The target was a thioredoxin domain-containing protein from Actinomycetes.

Target sequence: MTPRARRLTAGLALACSVVLGTAGCSSLRGTDDGVTYIQGGGAVSEYAPDEREEPVVLRDQPTTTGGTVSIEPGTVTVVNVWWSGCGPCRTEMPLLTEADRELGDSVDFVGINIRDTSATQAATFERARGVDYPSIYAPDGRALLAFSGSVAPQTMPSTAVLDTEGRVAAVISGEIPSKQTLLDVVETVVEEG

Starting minibinder sequence: QEYELTENQALSYYMNMSDDDGSVEEAKKKIKEIKKGDLIIKFGDMEFQLFFKDDKYYVKRIK

A model of the two together, with the target as the first chain:
């Protein structure tokens, strides 16, 4: 008894093995210049150091509380773009405040307040959420122009993580899904330098 | 004063400064359509003009 099925099975198995081995490796390593993934209601984009563009620099900017703050190279910096009419901004602010306290002096947190034509209203909104890091008061949106590269914030809210050279290392688009998501993204950037 | 923008900066400005609840993809189409006409952004007492000139995007305050 010499069944024909034995010869056919061997031929099909060989062809399948060759095709599967080449396709999988190529797609995973392709031309991916950044890594984007969806978590909860937001998208997280992370950029390798050689993909990062021009530094974000904003010196001596007025805050919602009357002082000044700068965004400049030196410390890993979390930058949150928001305004008081933004529901998701309200929801995520306690999360940002908690992350700031947990990260301590290793990481600076700075808001960019836009669209609020009353600095006092913006400051009141922040205090109601327990925010104790400064926000740049930029109601006309001019502070957004400090993001000169392809990774400019494109959602309300947006959260950018700047490396120690002031370059955008990650962007969380929309509401931050969880404190742990933010901490994980920030800690990856901190561990680089 | 006029500020020169990249296409991505123009999209960022529009998405953050306007009340448009549309998708990012719909906003990208609007930014590309500026090449044929301008786009006015209003909030509070302020108005801003996004426009395209000499193969570059610009923004200026007009009110």
């Amino acid at each position: 008894m010499t069944p024909r099925a034995r010869r056919l099975t061997a031929g099909l198995a060989l062809a399948c093995s060759v095709v599967l081995g080449t396709a999988g490796c190529s797609s995973l390593r392709g031309t991916d210049d950044g890594v984007t993934y969806i978590q909860g209601g937001g998208a997280v984009s992370e950029y390798a150091p050689d993909e990062r563009e021009e530094p974000v620099v904003l010196r001596d900017q007025p805050t919602t509380t009357g002082g000044t703050v700068s965004i400049e190279p030196g410390t890993v910096t979390v930058v949150n773009v928001w305004w008081s009419g933004c529901g998701p901004c309200r929801t995520e602010m306690p999360l940002l405040t908690e992350a700031d306290r947990e990260l301590g002096d290793s990481v600076d947190f700075v808001g960019i307040n836009i669209r609020d034509t009353s600095a006092t209203q913006a400051a009141t909104f922040e205090r109601a959420r327990g925010v104790d890091y400064p926000s740049i008061y930029a109601p006309d949106g001019r502070a957004l122009l400090a993001f000169s590269g392809s990774v400019a914030p494109q959602t309300m809210p947006s959260t950018a993580v700047l490396d120690t050279e002031g370059r955008v290392a990650a962007v969380i688009s929309g509401e931050i899904p969880s404190k742990q998501t933010l901490l994980d993204v920030v800690e990856t950037v901190v561990e680089e330098g | 004063q006029e500020y020169e923008l990249t296409e991505n900066q123009a999209l960022s400005y529009y998405m953050n400064m306007s009340d448009d609840d549309g998708s990012v993809e719909e906003a990208k189409k609007k930014i590309k359509e500026i090449k044929k006409g301008d786009l006015i952004i209003k909030f509070g007492d302020m108005e801003f003009q996004l426009f395209f000139k000499d193969d570059k995007y610009y923004v200026k305050r007009i009110k």

All structures and binding outcomes described here were computed rather than measured.

## Variant 1: positions 8 and 16

Changing the binder's asparagine 8 to glutamate and asparagine 16 to leucine, both in the first helix, gave a stronger predicted binder than the starting design. Position 8 shifted from the target's Ser150 to Gly149. Leu16 gave up asparagine's hydrogen bond to the target's Pro153 backbone but lay against Leu144, Pro153, Gln154, Thr155 and Met156. This partly nonpolar pocket plausibly suited leucine, although the changes were not separated here. The variant became the parent.

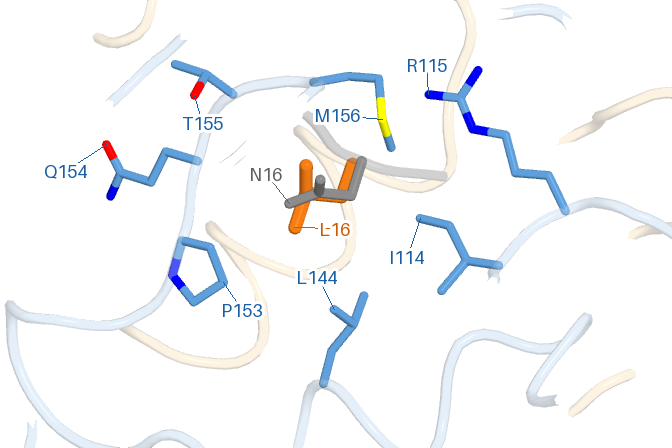
Asparagine 16 to leucine beside target Leu144, Pro153 and Met156, with the old side chain gray, the new one orange and target residues blue. Throughout, dashed lines are the polar contacts of just the one model drawn; some don't hold up in repeat predictions, and the text doesn't count them.

## Variant 2: position 16

Leucine 16 to phenylalanine made a worse binder in the prediction. The ring reached further, to the target's Val81, Ile114 and Ser158, but the binder's Met15 and Met46 lost contact with target Gln154 and Arg115, respectively. The extra bulk may have disturbed the surrounding fit.

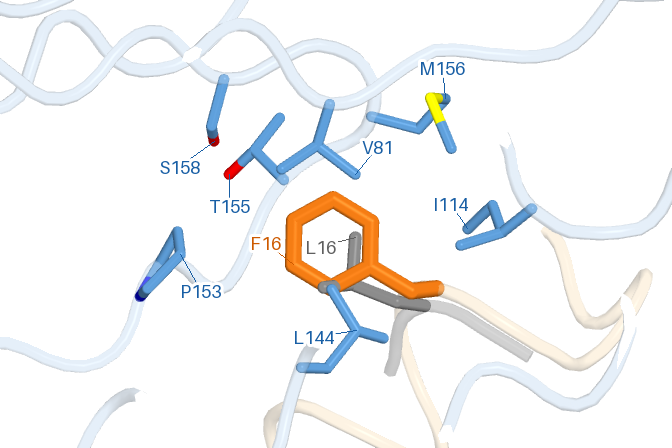
Leucine 16 to phenylalanine, with target Val81, Ile114 and Ser158.

## Variant 3: positions 12, 13, 17 and 19

The variant combining serine 12 to arginine, tyrosine 13 to phenylalanine, methionine 17 to phenylalanine and aspartate 19 to glycine was predicted to lose much affinity. Arg12 hydrogen-bonded to the target backbone at Phe147, Gly149 and Ser150 instead of Pro153. Phe13 lacked the hydroxyl that had bonded to target Asp140, Phe17 no longer touched target Leu144, and Gly19 abolished a salt bridge to target Arg115. No single change could be blamed.

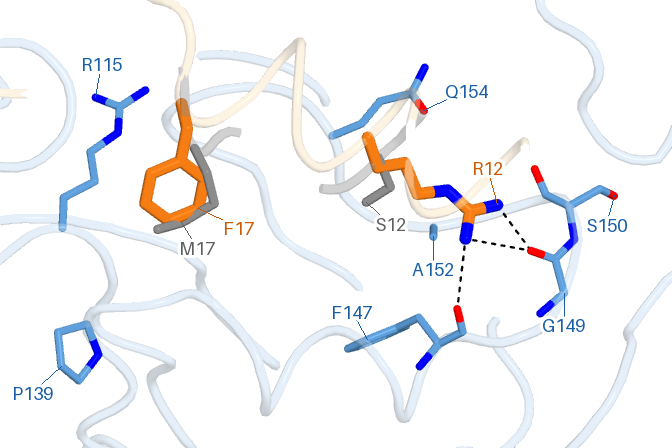
Methionine 17 to phenylalanine and serine 12 to arginine, with target Arg115, Phe147, Gly149 and Ser150.

## Variant 4: position 5

The leucine 5 to phenylalanine variant, set against the parent, was a weaker predicted binder. Both side chains rested on the target's Leu145 from the binder's first strand. Elsewhere, binder Ser18 lost a backbone hydrogen bond to target Arg115, but the contacts offered no clear explanation.

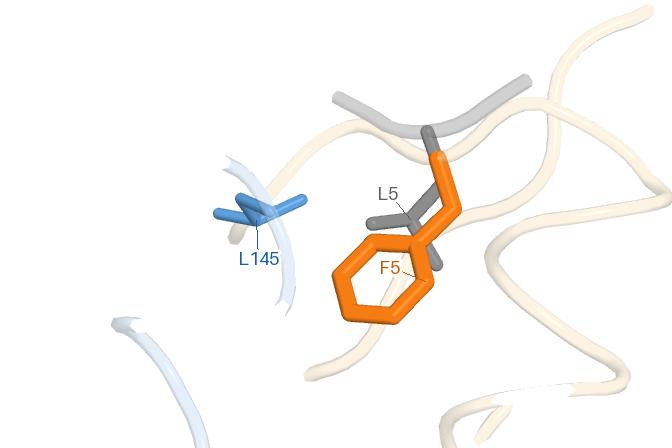
Leucine 5 to phenylalanine, with target Leu145.

## Variant 5: position 48

Phenylalanine 48 to tyrosine brought no appreciable change in predicted binding. Either ring, on the third strand, lay against the target's Asp140, and the added hydroxyl found no partner on the target. The parent kept phenylalanine.

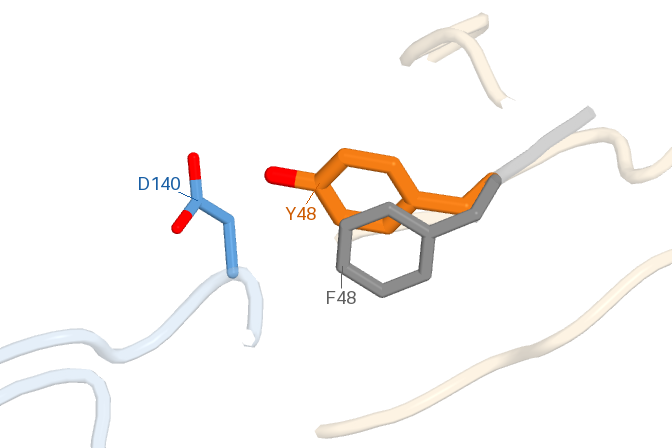
Phenylalanine 48 to tyrosine, with target Asp140.

## Variant 6: positions 8 and 9

With glutamate 8 to leucine and glutamine 9 to tyrosine, computed affinity fell sharply. The complex could not be modelled reliably. In the parent, the binder's Gln9 had hydrogen-bonded to the target backbone at Leu145 and Phe147. Tyrosine was unlikely to reproduce that amide's geometry, though Leu8 may also have contributed.

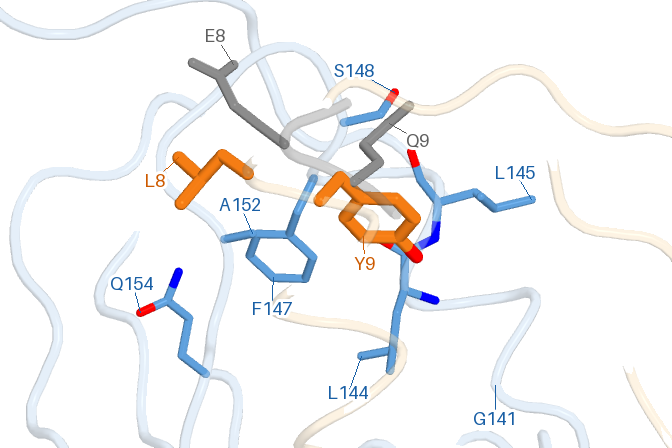
Glutamine 9 to tyrosine and glutamate 8 to leucine, with target Leu145, Phe147 and Ser148.

## Variant 7: positions 12, 16, 18 and 46

Serine 12 to leucine, leucine 16 to alanine, serine 18 to glutamate and methionine 46 to histidine together gave a far weaker predicted binder. Its placement on the target was uncertain. The changes removed the hydroxyl that had bonded to target Pro153, shrank the pocket-filling leucine and replaced a methionine lying across target Arg115, Thr117 and Pro139. Their separate costs remained unknown.

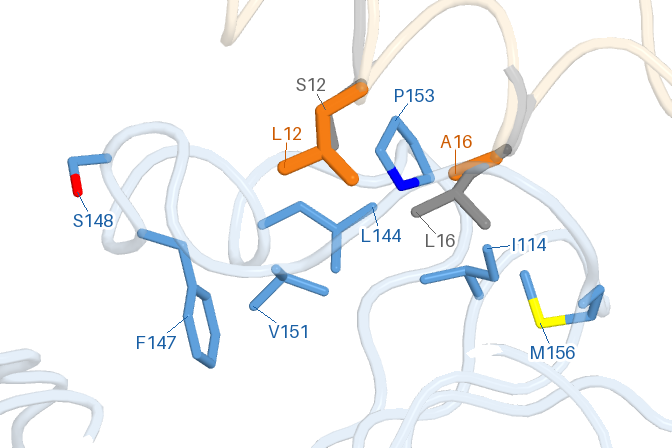
Leucine 16 to alanine and serine 12 to leucine, with target Leu144, Pro153 and Met156.

## Variant 8: position 11

Leucine 11 to phenylalanine left modelled binding about the same. The ring settled against the target's Gln154, which leucine had only grazed, while binder Ser12 lost its hydrogen bond to target Pro153. Gain and loss may have cancelled, and leucine stayed.

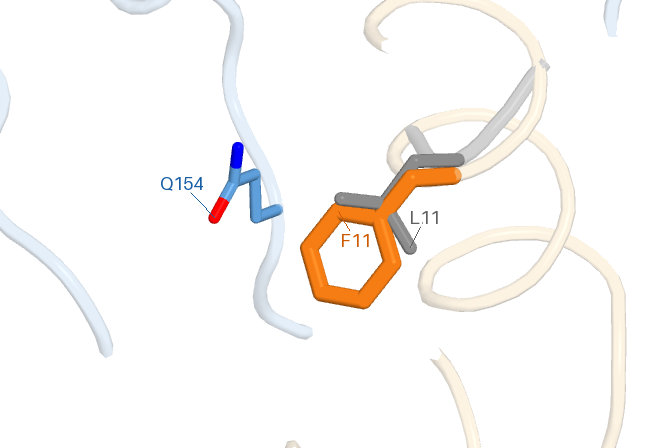
Leucine 11 to phenylalanine, with target Gln154.

## Variant 9: position 43

The phenylalanine 43 to glutamine variant was predicted to gain affinity. On the second strand, phenylalanine had touched the target's Trp83 and Arg115. Glutamine left Trp83 but stayed against Arg115 and hydrogen-bonded to it. An amide oxygen can accept a hydrogen bond from arginine, which probably made it the better neighbor. This variant became the parent.

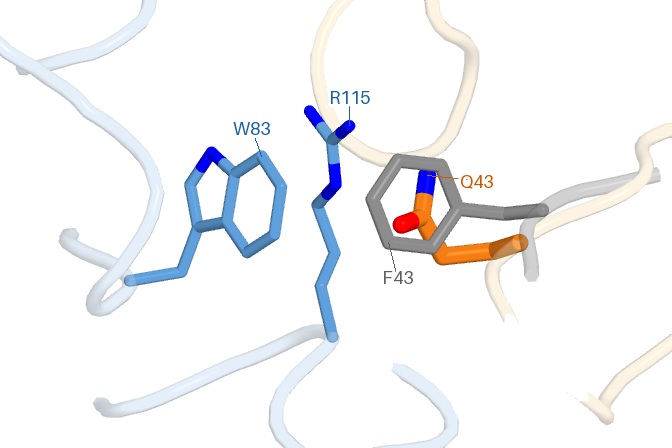
Phenylalanine 43 to glutamine, with target Trp83 and Arg115.

## Variant 10: position 8

Returning glutamate 8 to asparagine gave a binder predicted to be equivalent to the parent. Glutamate had rested on the target's Gly149, whereas asparagine only brushed Gly149 and Ser150. This indifference suggested that Leu16 had supplied the first variant's gain. Glu8 remained in the parent.

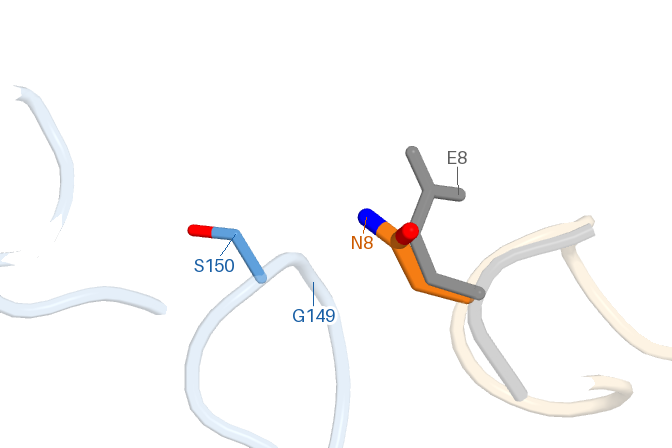
Glutamate 8 to asparagine, with target Gly149 and Ser150.

## Variant 11: positions 9, 15, 16 and 43

Glutamine 9 to glutamate, methionine 15 to phenylalanine, leucine 16 to isoleucine and glutamine 43 to phenylalanine made a much worse binder by prediction. No dependable bound arrangement emerged. Glutamate could not donate hydrogen bonds to the target backbone as Gln9 had, isoleucine altered the shape offered to the pocket, and Phe43 undid an earlier gain. Any of these, or Phe15, could have contributed.

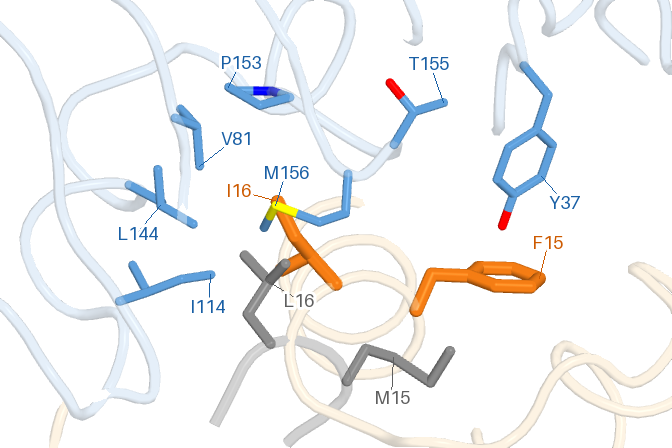
Leucine 16 to isoleucine and methionine 15 to phenylalanine, with target Ile114, Leu144 and Met156.

## Variant 12: position 8

The glutamate 8 to proline variant was expected to keep the parent's affinity. Proline touched the target's Gly149 as glutamate had. Although it often disrupts helices, proline can be tolerated near their beginning, as it apparently was here. The change was not kept.

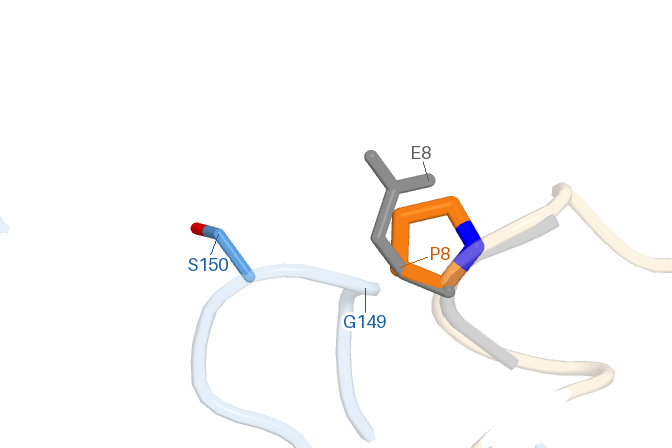
Glutamate 8 to proline, with target Gly149 and Ser150.

## Variant 13: position 3

The tyrosine 3 to phenylalanine variant matched the parent in predicted binding. Both rings lay against the target's Arg142 and Leu145, suggesting that the hydroxyl on this first-strand residue was dispensable. Tyrosine was retained.

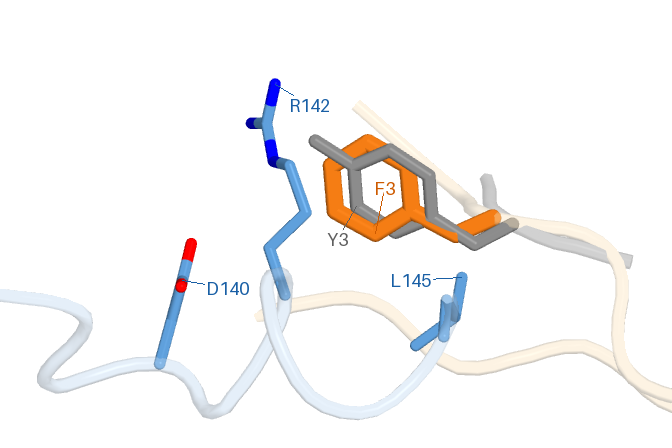
Tyrosine 3 to phenylalanine, with target Arg142 and Leu145.

## Variant 14: position 12

Serine 12 to phenylalanine produced a worse modelled binder. The ring touched the target's Leu144, Phe147, Ala152 and Gln154, but serine's hydrogen bond to the Pro153 backbone vanished, and binder Met15 left target Gln154. The site seemed to suit a small polar residue better than a bulky ring.

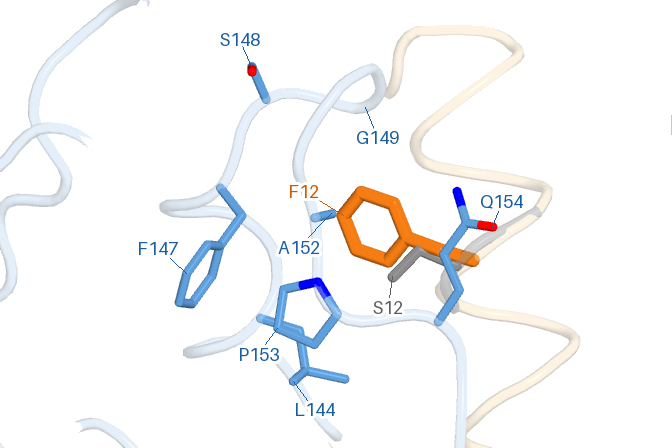
Serine 12 to phenylalanine, with target Leu144, Phe147, Ala152 and Pro153.

## Variant 15: position 16

The leucine 16 to histidine variant was predicted to lose affinity. Histidine reached the target's Val81 and Ile114 and hydrogen-bonded to Ser158 and the Thr155 backbone. Those bonds may not have repaid the burial of a polar ring. As with phenylalanine, binder Met46 left target Arg115, hinting that rings fitted this pocket less well than leucine.

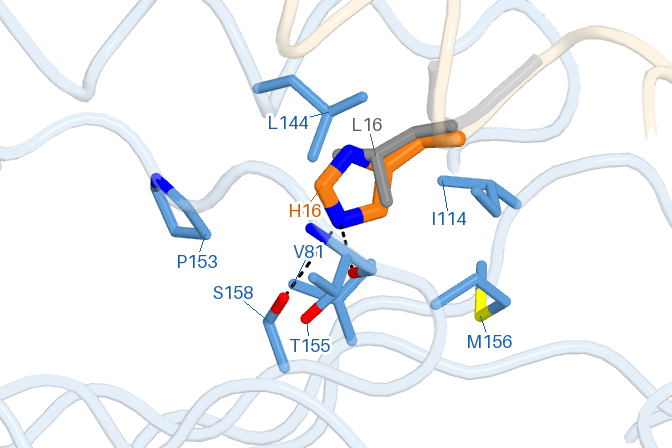
Leucine 16 to histidine, with target Val81, Ile114, Thr155 and Ser158.

## Variant 16: position 18

Changing serine 18 to tyrosine, in the loop after the first helix, gave a weaker predicted binder than the parent. Neither residue did more than skim the target's Arg115, but binder Gln43 lost its hydrogen bond to that arginine. The effect may therefore have been indirect.

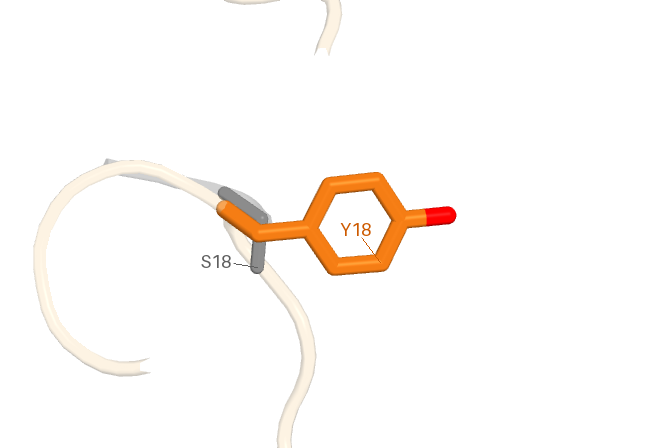
Serine 18 to tyrosine, with no target residue near enough to be drawn.

## Variant 17: positions 5, 8, 13 and 61

Leucine 5 to methionine, glutamate 8 to asparagine, tyrosine 13 to phenylalanine and arginine 61 to asparagine made a better binder in the prediction. Met5 stayed on the target's Leu145, and Asn8 now hydrogen-bonded to the target backbone at Gly149 and Ser150. Phe13 remained on target Gly141 without tyrosine's bond to Asp140, which Asn61, on the fourth strand, only grazed. Binder Gln9 also settled against target Phe147 and Ser148. Asn8 alone had made no difference earlier, and no single change could be credited. All were carried into the new parent.

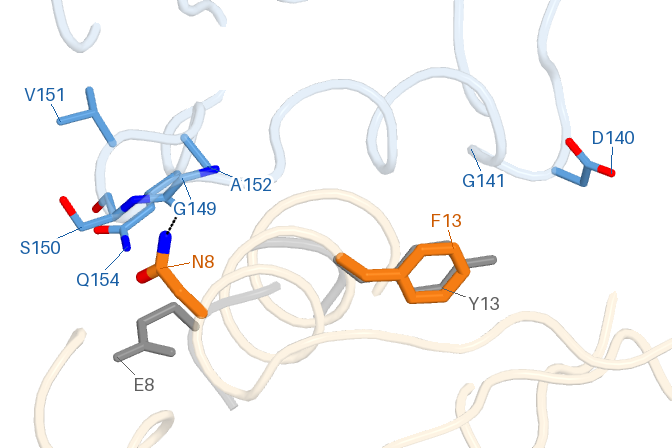
Glutamate 8 to asparagine and tyrosine 13 to phenylalanine, with target Asp140, Gly141, Gly149 and Ser150.

## Variant 18: positions 12 and 15

With serine 12 to asparagine and methionine 15 to phenylalanine, the variant was predicted to lose a great deal of affinity. Asn12 hydrogen-bonded to the target's Gln154 instead of the Pro153 backbone, while Phe15 touched Gln154 as methionine had. Binder Asn8 lost its bond to target Ser150, and binder Leu16 left target Pro153. The larger side chains may have displaced the helix, though their effects were not separated.

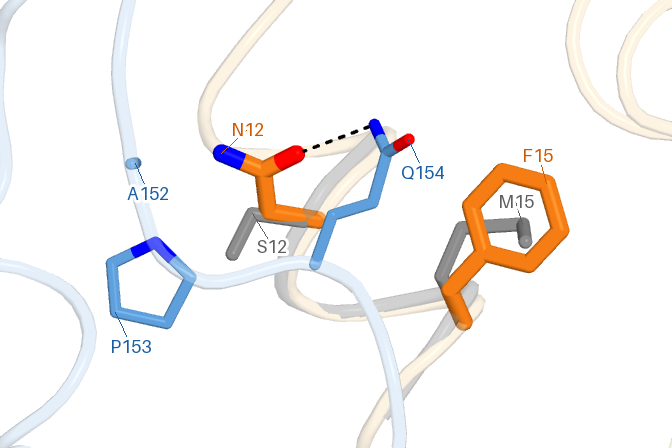
Serine 12 to asparagine and methionine 15 to phenylalanine, with target Ala152, Pro153 and Gln154.

## What the predictions favored

Variant 17 was the best overall, with a confidently modelled interface and far better predicted binding than the start. It differed from that design by Met5, Phe13, Leu16, Gln43 and Asn61.

Final sequence: QEYEMTENQALSFYMLMSDDDGSVEEAKKKIKEIKKGDLIIKQGDMEFQLFFKDDKYYVKNIK

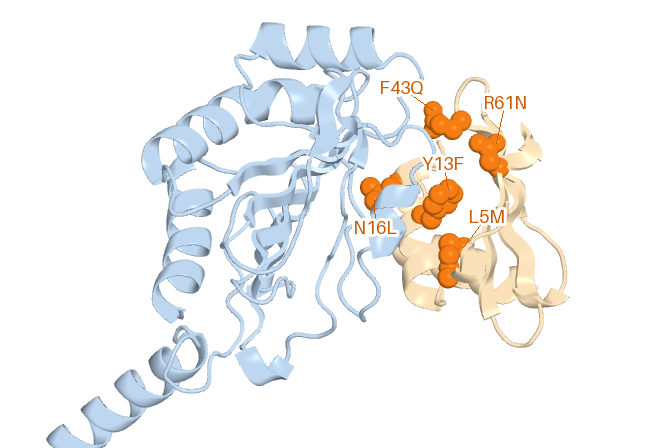
The final complex, with the target pale blue, the binder pale orange and side chains that differ from the start as orange spheres.

The binder's first helix carried most of the interface. The predictions favored leucine at position 16, in the pocket formed by target Leu144, Pro153 and Met156, and a small hydrogen-bonding serine at position 12. Glutamine 9 anchored the helix to the target backbone at Leu145 and Phe147, although it was never changed alone. Around target Arg115, glutamine was preferred to phenylalanine at binder position 43, even though its hydrogen bond was absent from the final model. Binder Met17 and Met46 supplied packing nearby, and Asp19 a salt bridge.

Binder positions 3 and 48 accepted either phenylalanine or tyrosine, position 11 accepted leucine or phenylalanine, and position 8 tolerated glutamate, asparagine or proline. The predictions argued against aromatic rings at positions 5, 12, 16 and 18, even where a ring touched more of the target.